Mutating a minibinder against a DUF3846 domain-containing protein

The target is a protein containing DUF3846, a domain of unknown function. The site is a largely hydrophobic surface of helices and their neighbouring loops, and the binder is a 92-residue minibinder.

Target sequence: MTTLRGVLISEDSQVSIIEDPVTSEAGKLGVLYQRLACHSVDRVELTEGVDLWVDDEGLIASRPFNHLATTFALAQGRPTMIFGHALVLGFNDEGETLPLDIDRTGRVAHTLGVSRQMLTRLAGVTRL

Starting binder: MKYYKLGVVYSKKKGKEVYFEIEIYEDKAILRLETSDGDSEEFKIYPVKRFKNIVSFFLIYVLHFAINVFDDEDFEFEDLKTYNDDFDLDDN

Computed backbone of the complex, before any changes:
Amino acid sequence: MTTLRGVLISEDSQVSIIEDPVTSEAGKLGVLYQRLACHSVDRVELTEGVDLWVDDEGLIASRPFNHLATTFALAQGRPTMIFGHALVLGFNDEGETLPLDIDRTGRVAHTLGVSRQMLTRLAGVTRL
Amino acid sequence: MKYYKLGVVYSKKKGKEVYFEIEIYEDKAILRLETSDGDSEEFKIYPVKRFKNIVSFFLIYVLHFAINVFDDEDFEFEDLKTYNDDFDLDDN
């Protein structure tokens, strides 16, 4: 049994760290379904051994636009609109989903903080 | 046309500008960017769903683009012209 550590970006742009026990690769998929609250997931490949998992049908299912997750993905060079929850996890060169290590968790949290500051600035200027 | 915005992001410190234009039609949405150095970029979205979120996404895109162009986060954002059709900005 291992602990799958990740960073959850909820659909209302709240950030939390998850630490879910898993015993198999199938268990990792179960965590994705549970944490993303969906039946089909998609992977947004980021950089440096970090992936972002999203609801594959979030737009069709009319889930909220995830401002923070969208900003975070764009900051990593992935211009895509994200709807619903998003979960940041690690991966290796063989494509295996891994827990985020402590160092990567810290860097992800820092980048999300910067992303949130940008969103606050944008809202103040444009009054979207 | 359902939505139009023309704006500029400028850095007094760097002496650079990024102009941007957002056009949202019934069937497509277009972001155009142009730097004072002459570089340009265009980004399109279709089909058009969630107009308000597309505007938000394009503005986020503009900020990231400007940060890269200026190599600095110290800049100003100015709206030059905006047109919208009130009931078209608020879909599912």
């Amino acid at each position: 049994m291992t602990t799958l550590r990740g960073v959850l970006i909820s659909e209302d742009s709240q950030v939390s760290i998850i630490e879910d026990p898993v015993t198999s690769e199938a268990g990792k998929l179960g965590v994705l379904y549970q944490r993303l609250a969906c039946h089909s997931v998609d992977r947004v490949e980021l950089t440096e051994g970090v992936d972002l998992w999203v609801d594959d049908e979030g737009l069709i299912a009319s889930r909220p636009f995830n401002h923070l997750a969208t900003t975070f993905a764009l900051a990593q060079g992935r211009p895509t609109m994200i709807f619903g929850h998003a979960l940041v996890l690690g991966f290796n060169d063989e494509g295996e989903t891994l827990p985020l290590d402590i160092d990567r968790t810290g860097r992800v949290a820092h980048t999300l903080g910067v992303s949130r500051q940008m969103l606050t600035r944008l809202a103040g200027v444009t009054r979207l | 046309m359902k939505y139009y915005k023309l704006g500029v992001v400028y850095s007094k410190k760097k002496g650079k500008e990024v102009y941007f234009e957002i056009e949202i039609y019934e069937d497509k949405a277009i972001l155009r960017l142009e730097t004072s150095d002459g570089d340009s970029e265009e980004f399109k979205i279709y089909p058009v769903k969630r107009f308000k979120n597309i505007v938000s996404f394009f503005l986020i895109y503009v900020l990231h683009f400007a940060i890269n162009v200026f190599d600095d986060e110290d800049f100003e954002f100015e709206d030059l012209k905006t047109y919208n059709d009130d009931f078209d900005l608020d879909d599912n």

Every structure and effect here comes from comparing computed models, and none is measured.

At the start, the binder's first helix lays Phe57, Ile60, Tyr61 and His64 against the site, with loops and strands adding contacts on either side. Each round mutates the reference, meaning the best design so far. Residues belong to the binder unless marked as the target's.

Q: Is predicted binding diminished in the variant with Ser56→Val and Phe57→Leu?

A: Yes, greatly. In the helix, Ser56 only grazes the target, but Phe57 rests against target Thr70, Pro79, Thr80 and Met81. Neither replacement keeps a steady contact, and Ile54 loses target Met81. Leucine may be too small to replace the broad ring, though the valine could share the blame.

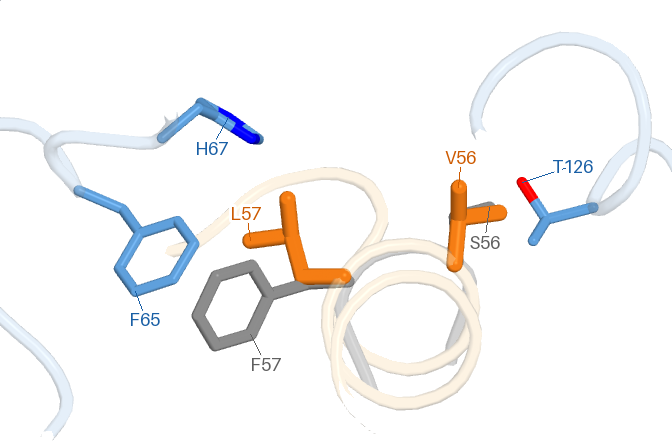
Ser56→Val and Phe57→Leu near target Phe65, His67 and Thr126, with old side chains in gray, new ones in orange and target residues in blue. Dashes in these pictures mark polar contacts in a single prediction; some don't hold up in repeat predictions, and the text doesn't count them.

Q: Is any binding benefit expected from Phe57→Met with Tyr61→Phe?

A: None. The pair is a severe predicted liability, and no reliable complex emerges. Position 57 again loses its ring, while its helix neighbour Tyr61, which lay against target Leu74 and Pro79, loses its hydroxyl. Flexible methionine may be a poor substitute for a flat aromatic face.

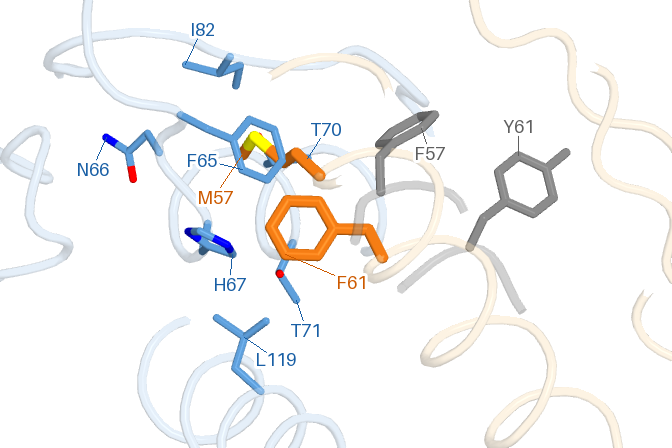
Phe57→Met and Tyr61→Phe overlaid on the reference pose, near target Phe65, His67, Thr70 and Thr71.

Q: Relative to the reference, is the variant with Pro47→Asp, Leu63→Ala and Asp74→Glu modelled as a tighter or a looser binder?

A: Tighter, and it becomes the reference. Loop residue Asp74 had no steady contact, whereas the longer Glu74 forms a salt bridge with target Arg121. In the helix, Ala63 keeps target Met118 but gives up Leu122, and loop residue Asp47 newly brushes target Leu59. Asn53 gains target Phe83, while Ile60 loses target Leu74 and Phe75 loses its backbone hydrogen bond to target Arg121. The charge pair is a plausible help, but no mutation is tested alone.

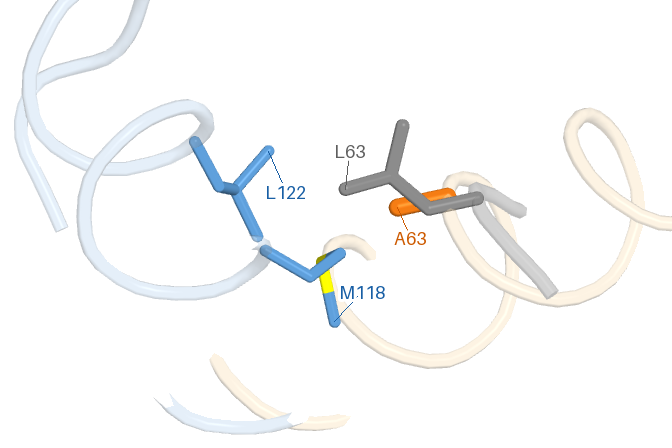
Leu63→Ala beside target Met118 and Leu122.

Q: Would Ile54→His, Ile60→Val and Glu74→Asp tighten or loosen the predicted grip?

A: Loosen it sharply, leaving no trustworthy pose. In the helix, Ile54 touched target Met81, and Ile60 sat among target Thr71, Leu119 and Leu122. Histidine adds polarity, valine fills less space, and aspartate may fall short of target Arg121. Any of these could matter.

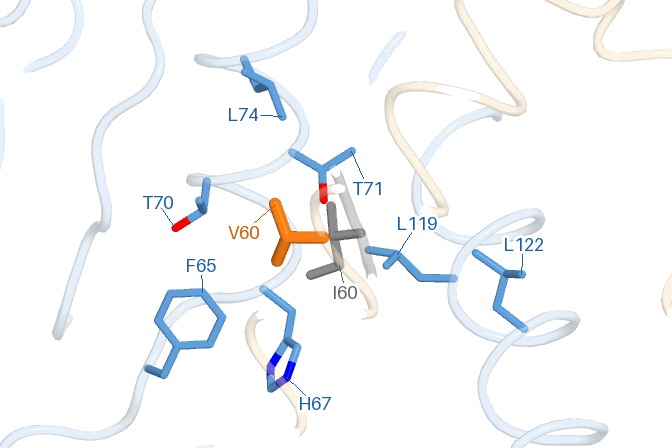
Ile60→Val among target Thr71, Leu74, Leu119 and Leu122.

Q: Following Arg50→Phe, Ala63→Val and Phe77→Met, how does modelled binding compare with the reference?

A: It is far worse. Loop residue Phe50 keeps target Leu59 but loses arginine's contact with target Phe83 and its hydrogen bond to the backbone of target Arg63. On the fifth strand, Met77 holds target Leu122 and Val125 but drops Thr126. Val63 adds target Leu122, and Ile60 and Phe75 recover their earlier contacts, yet Phe43 and Tyr61 leave target Pro79 and Ile54 leaves target Met81. The binder seems to tilt away from that loop.

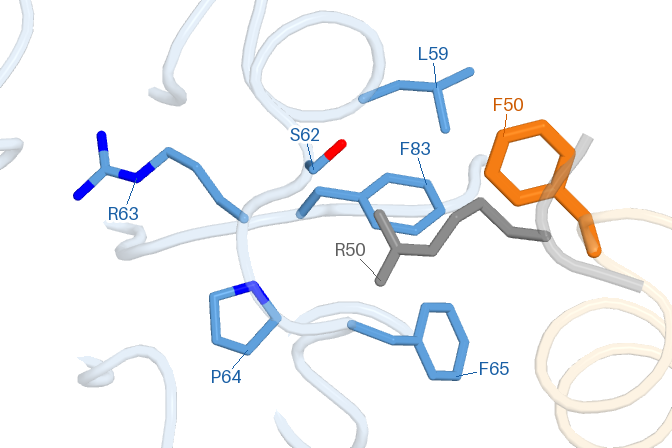
Arg50→Phe near target Leu59, Arg63 and Phe83.

Q: Is computed binding diminished by Asn53→Gly with Phe75→Val?

A: Yes, heavily, and the binder finds no dependable placement. Both positions lie in loops, where Asn53 touched target Phe65 and Phe83, and Phe75 leaned on target Arg121. Glycine removes a side chain and frees the backbone, while valine offers much less surface than a ring. Either could unsettle the complex.

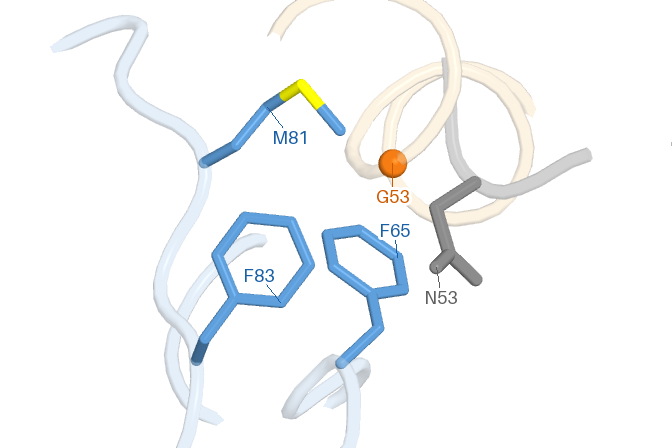
Asn53→Gly overlaid on the reference pose, near target Phe65, Met81 and Phe83.

Q: Do Asn53→His and Ile60→Phe bring any predicted benefit?

A: None. They are a major liability, with no convincing bound structure. Both add bulky rings, one beside target Phe65 and Phe83, the other among target Thr71, Leu119 and Leu122. Crowding is a reasonable guess. Since valine at 60 also belonged to a much poorer variant, that spot may need a close fit.

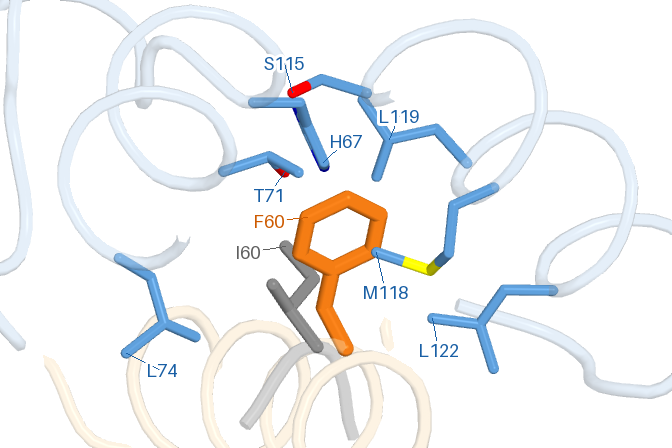
Ile60→Phe overlaid on the reference pose, near target Thr71, Leu119 and Leu122.

Q: Is the variant with Glu74→Ile and Phe75→Asn expected to be a tighter or a looser binder than the reference?

A: Much looser, and its pose is unresolved. Both loop residues engaged target Arg121, one by charge and one by packing. Isoleucine cannot form a salt bridge and asparagine has no ring to lay along the arginine, so this edge plausibly loses two supports at once.

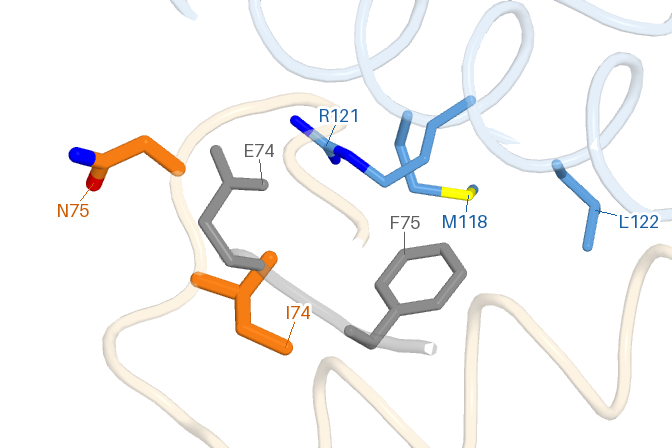
Glu74→Ile and Phe75→Asn overlaid on the reference pose, near target Met118, Arg121 and Leu122.

Q: Would Phe51→Asn with Ser56→Asp tighten or loosen the modelled grip?

A: Tighten it, and both mutations carry forward into a new reference. Ser56 merely skimmed target Phe65, His67 and Leu128, but Asp56 settles against all three and hydrogen bonds to His67. A carboxylate suits a histidine partner in a way the earlier valine cannot. In the loop, Asn51 meets target Leu59 and Met81, where Phe51 had no steady contact, although Arg50 lets go of the target. The two mutations cannot be credited separately.

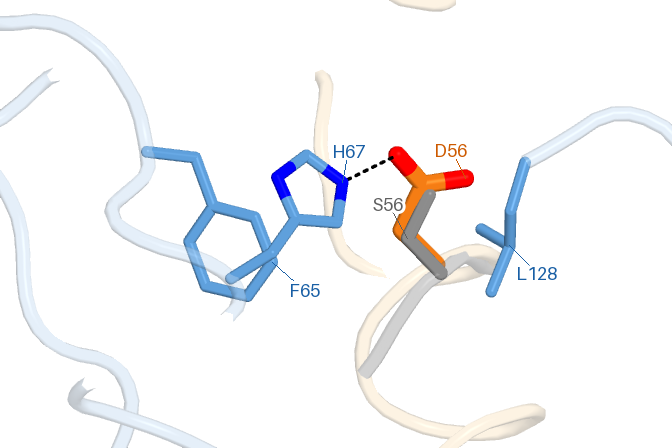
Ser56→Asp beside target Phe65, His67 and Leu128.

Q: Following Phe77→Val, Asp85→Asn and Asp86→Gly, how does predicted binding compare with the reference?

A: It is worse. Phe77 covered target Val125 and Thr126, while the smaller valine reaches only Val125. Loop positions 85 and 86 make no steady contact before or after. Asn51 loses target Leu59, and new contacts from His64, Glu73 and Phe75 evidently do not compensate. The missing ring is the likeliest cause.

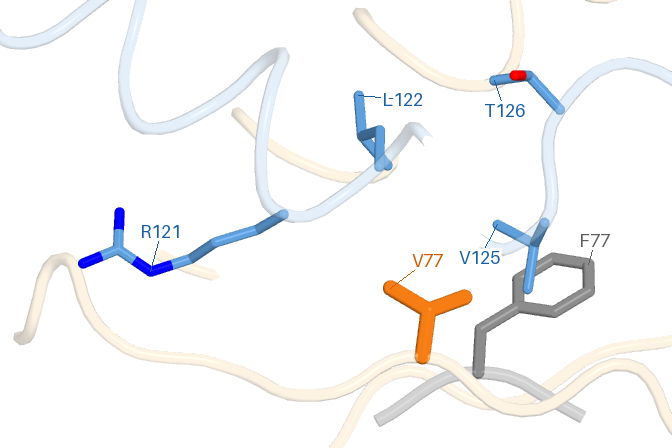
Phe77→Val near target Arg121, Leu122, Val125 and Thr126.

Q: Is expected binding diminished in the variant with Phe57→Leu and Glu73→Arg?

A: Yes, drastically, and no credible complex forms. Loop residue Glu73 hydrogen bonded to target Arg121 through the backbone, which need not depend on its side chain. Phe57 spanned target Thr70 and the Pro79 to Met81 stretch, and suspicion falls there because each variant lacking that ring has fared badly.

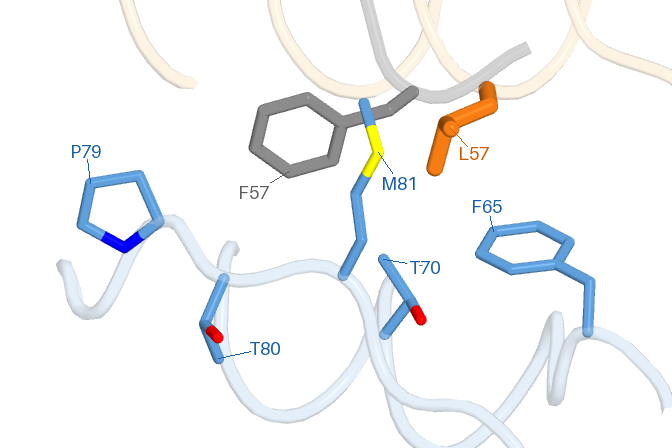
Phe57→Leu near target Thr70, Pro79, Thr80 and Met81.

Q: Is there any computed benefit from Asn53→Ala with Asp79→Ile?

A: No benefit, no harm, so the reference stays. Ala53 touches target Phe65 and Phe83 as asparagine did, suggesting that a methyl group is enough. Strand position 79 has no steady contact in either form. Asn51 leaves the target and Phe75 loses target Leu122, while Arg50 returns to target Leu59, Ser62 and the Arg63 backbone.

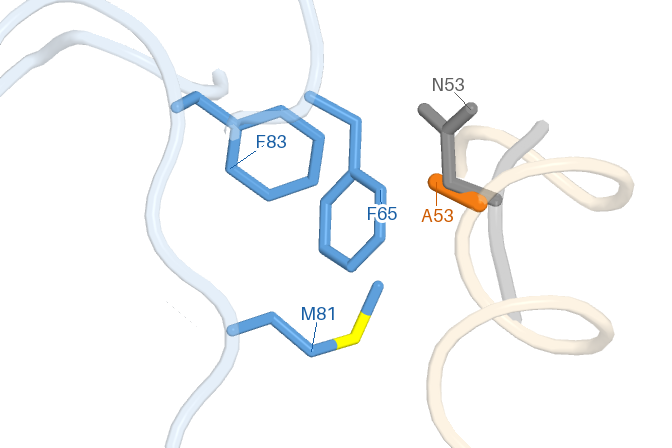
Asn53→Ala beside target Phe65, Met81 and Phe83.

Q: Relative to the reference, do Asp56→Pro, Ile60→Leu and Phe77→Lys give a tighter or a looser binder in the model?

A: Far looser, with no reliable pose. Proline cannot keep the hydrogen bond to target His67 and may disturb the helix. Leucine reshapes the side chain lying against target Phe65, Thr71 and Leu119, and lysine brings a charge to where a ring covered target Val125 and Thr126. Their separate costs are unknown.

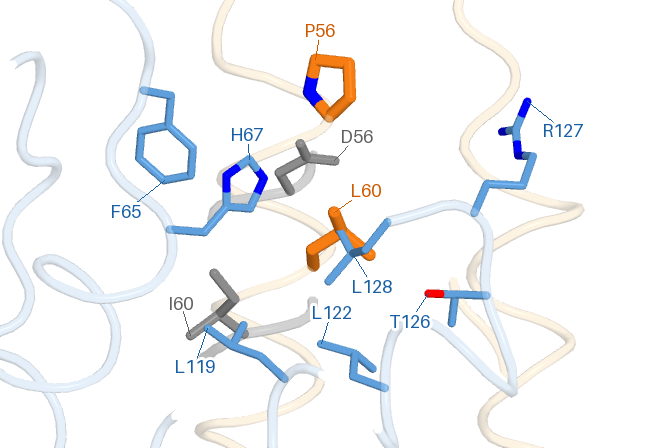
Asp56→Pro and Ile60→Leu overlaid on the reference pose, near target Phe65, His67, Leu119 and Leu128.

Q: Would Asn53→Ala with Asp91→Asn tighten or loosen the predicted grip?

A: Neither, likely. Ala53 again keeps target Phe65 and Phe83, and position 91, in the tail, holds no steady contact either way. Asn51 withdraws, while Val48 and Arg50 take up target Leu59 and Arg50 bonds to the target's Arg63 backbone. The exchange appears roughly even.

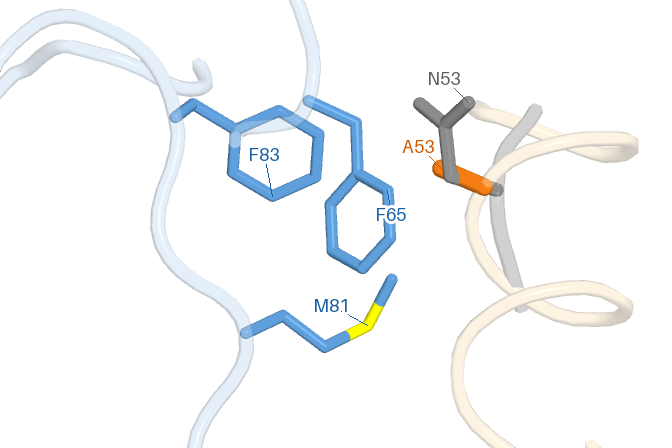
Asn53→Ala with target Phe65, Met81 and Phe83.

Q: Following Tyr3→Phe, Lys5→Gln and Asn53→Ala, how does computed binding compare with the reference?

A: It is comparable. Positions 3 and 5, on the first strand, had no steady contacts, and the only addition there is Phe3 grazing target Arg127. Ala53 keeps both of its aromatic partners, and Arg50 once more takes over from Asn51.

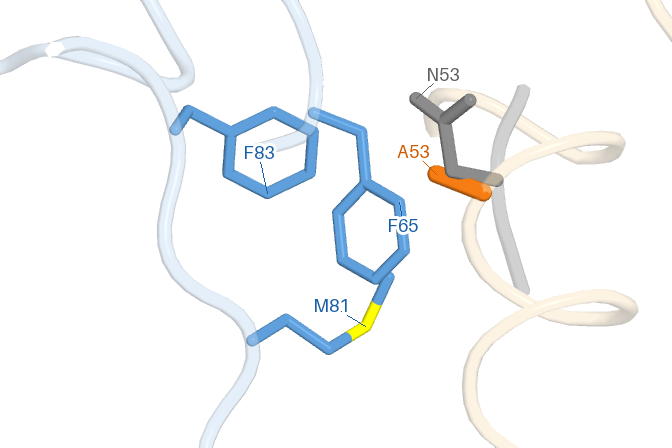
Asn53→Ala near target Phe65, Met81 and Phe83.

Q: Is predicted binding diminished by Asn53→Ala with Glu73→Arg?

A: No, it is essentially undiminished. Arg73 trades the backbone hydrogen bond with target Arg121 for contact with target Val114. Ala53 holds target Phe65 and Phe83, and Arg50 again stands in for Asn51. Tolerance of Arg73 here strengthens the inference that Phe57→Leu drove the large loss when those two were paired.

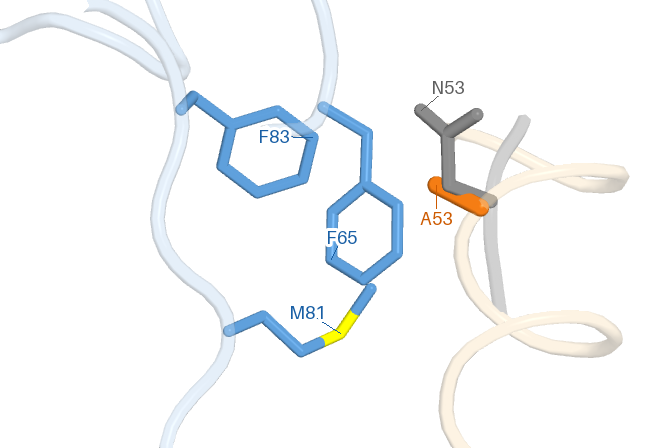
Asn53→Ala next to target Phe65, Met81 and Phe83.

The best design overall carries Pro47→Asp, Phe51→Asn, Ser56→Asp, Leu63→Ala and Asp74→Glu. It is predicted to bind better than the starting binder, with a confidently modelled interface.

Final binder: MKYYKLGVVYSKKKGKEVYFEIEIYEDKAILRLETSDGDSEEFKIYDVKRNKNIVDFFLIYVAHFAINVFDDEEFEFEDLKTYNDDFDLDDN

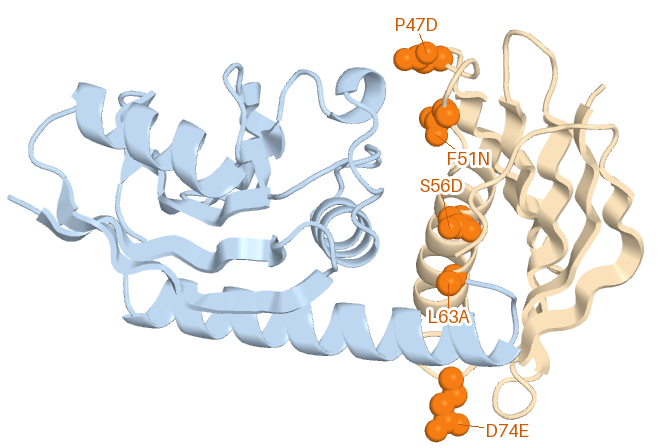
The final complex, with the target in pale blue, the binder in pale orange and side chains that differ from the start as orange spheres.

The predictions favor a hydrophobic helix face built on Phe57, against target Thr70 and Pro79 to Met81, and Ile60, against target Phe65, Thr71 and Leu119. Tyr61 and His64 cover target Leu74, while Ala63 and Ile67 meet target Met118. Beside this core they favor an aspartate at 56 to hydrogen bond with target His67, and rings at 75 and 77 against target Arg121, Leu122, Val125 and Thr126. Glutamate at 74 accompanies a gain, although its salt bridge is not among the final contacts. Position 53 takes asparagine or alanine, and either Arg50 or Asn51 can cover target Leu59.

The predictions discourage replacing the rings at 57, 75 and 77, resizing or reshaping Ile60, and placing valine or proline at 56 or glycine or histidine at 53. Each warning rests on mutations made in combination, with the strongest case for keeping Phe57.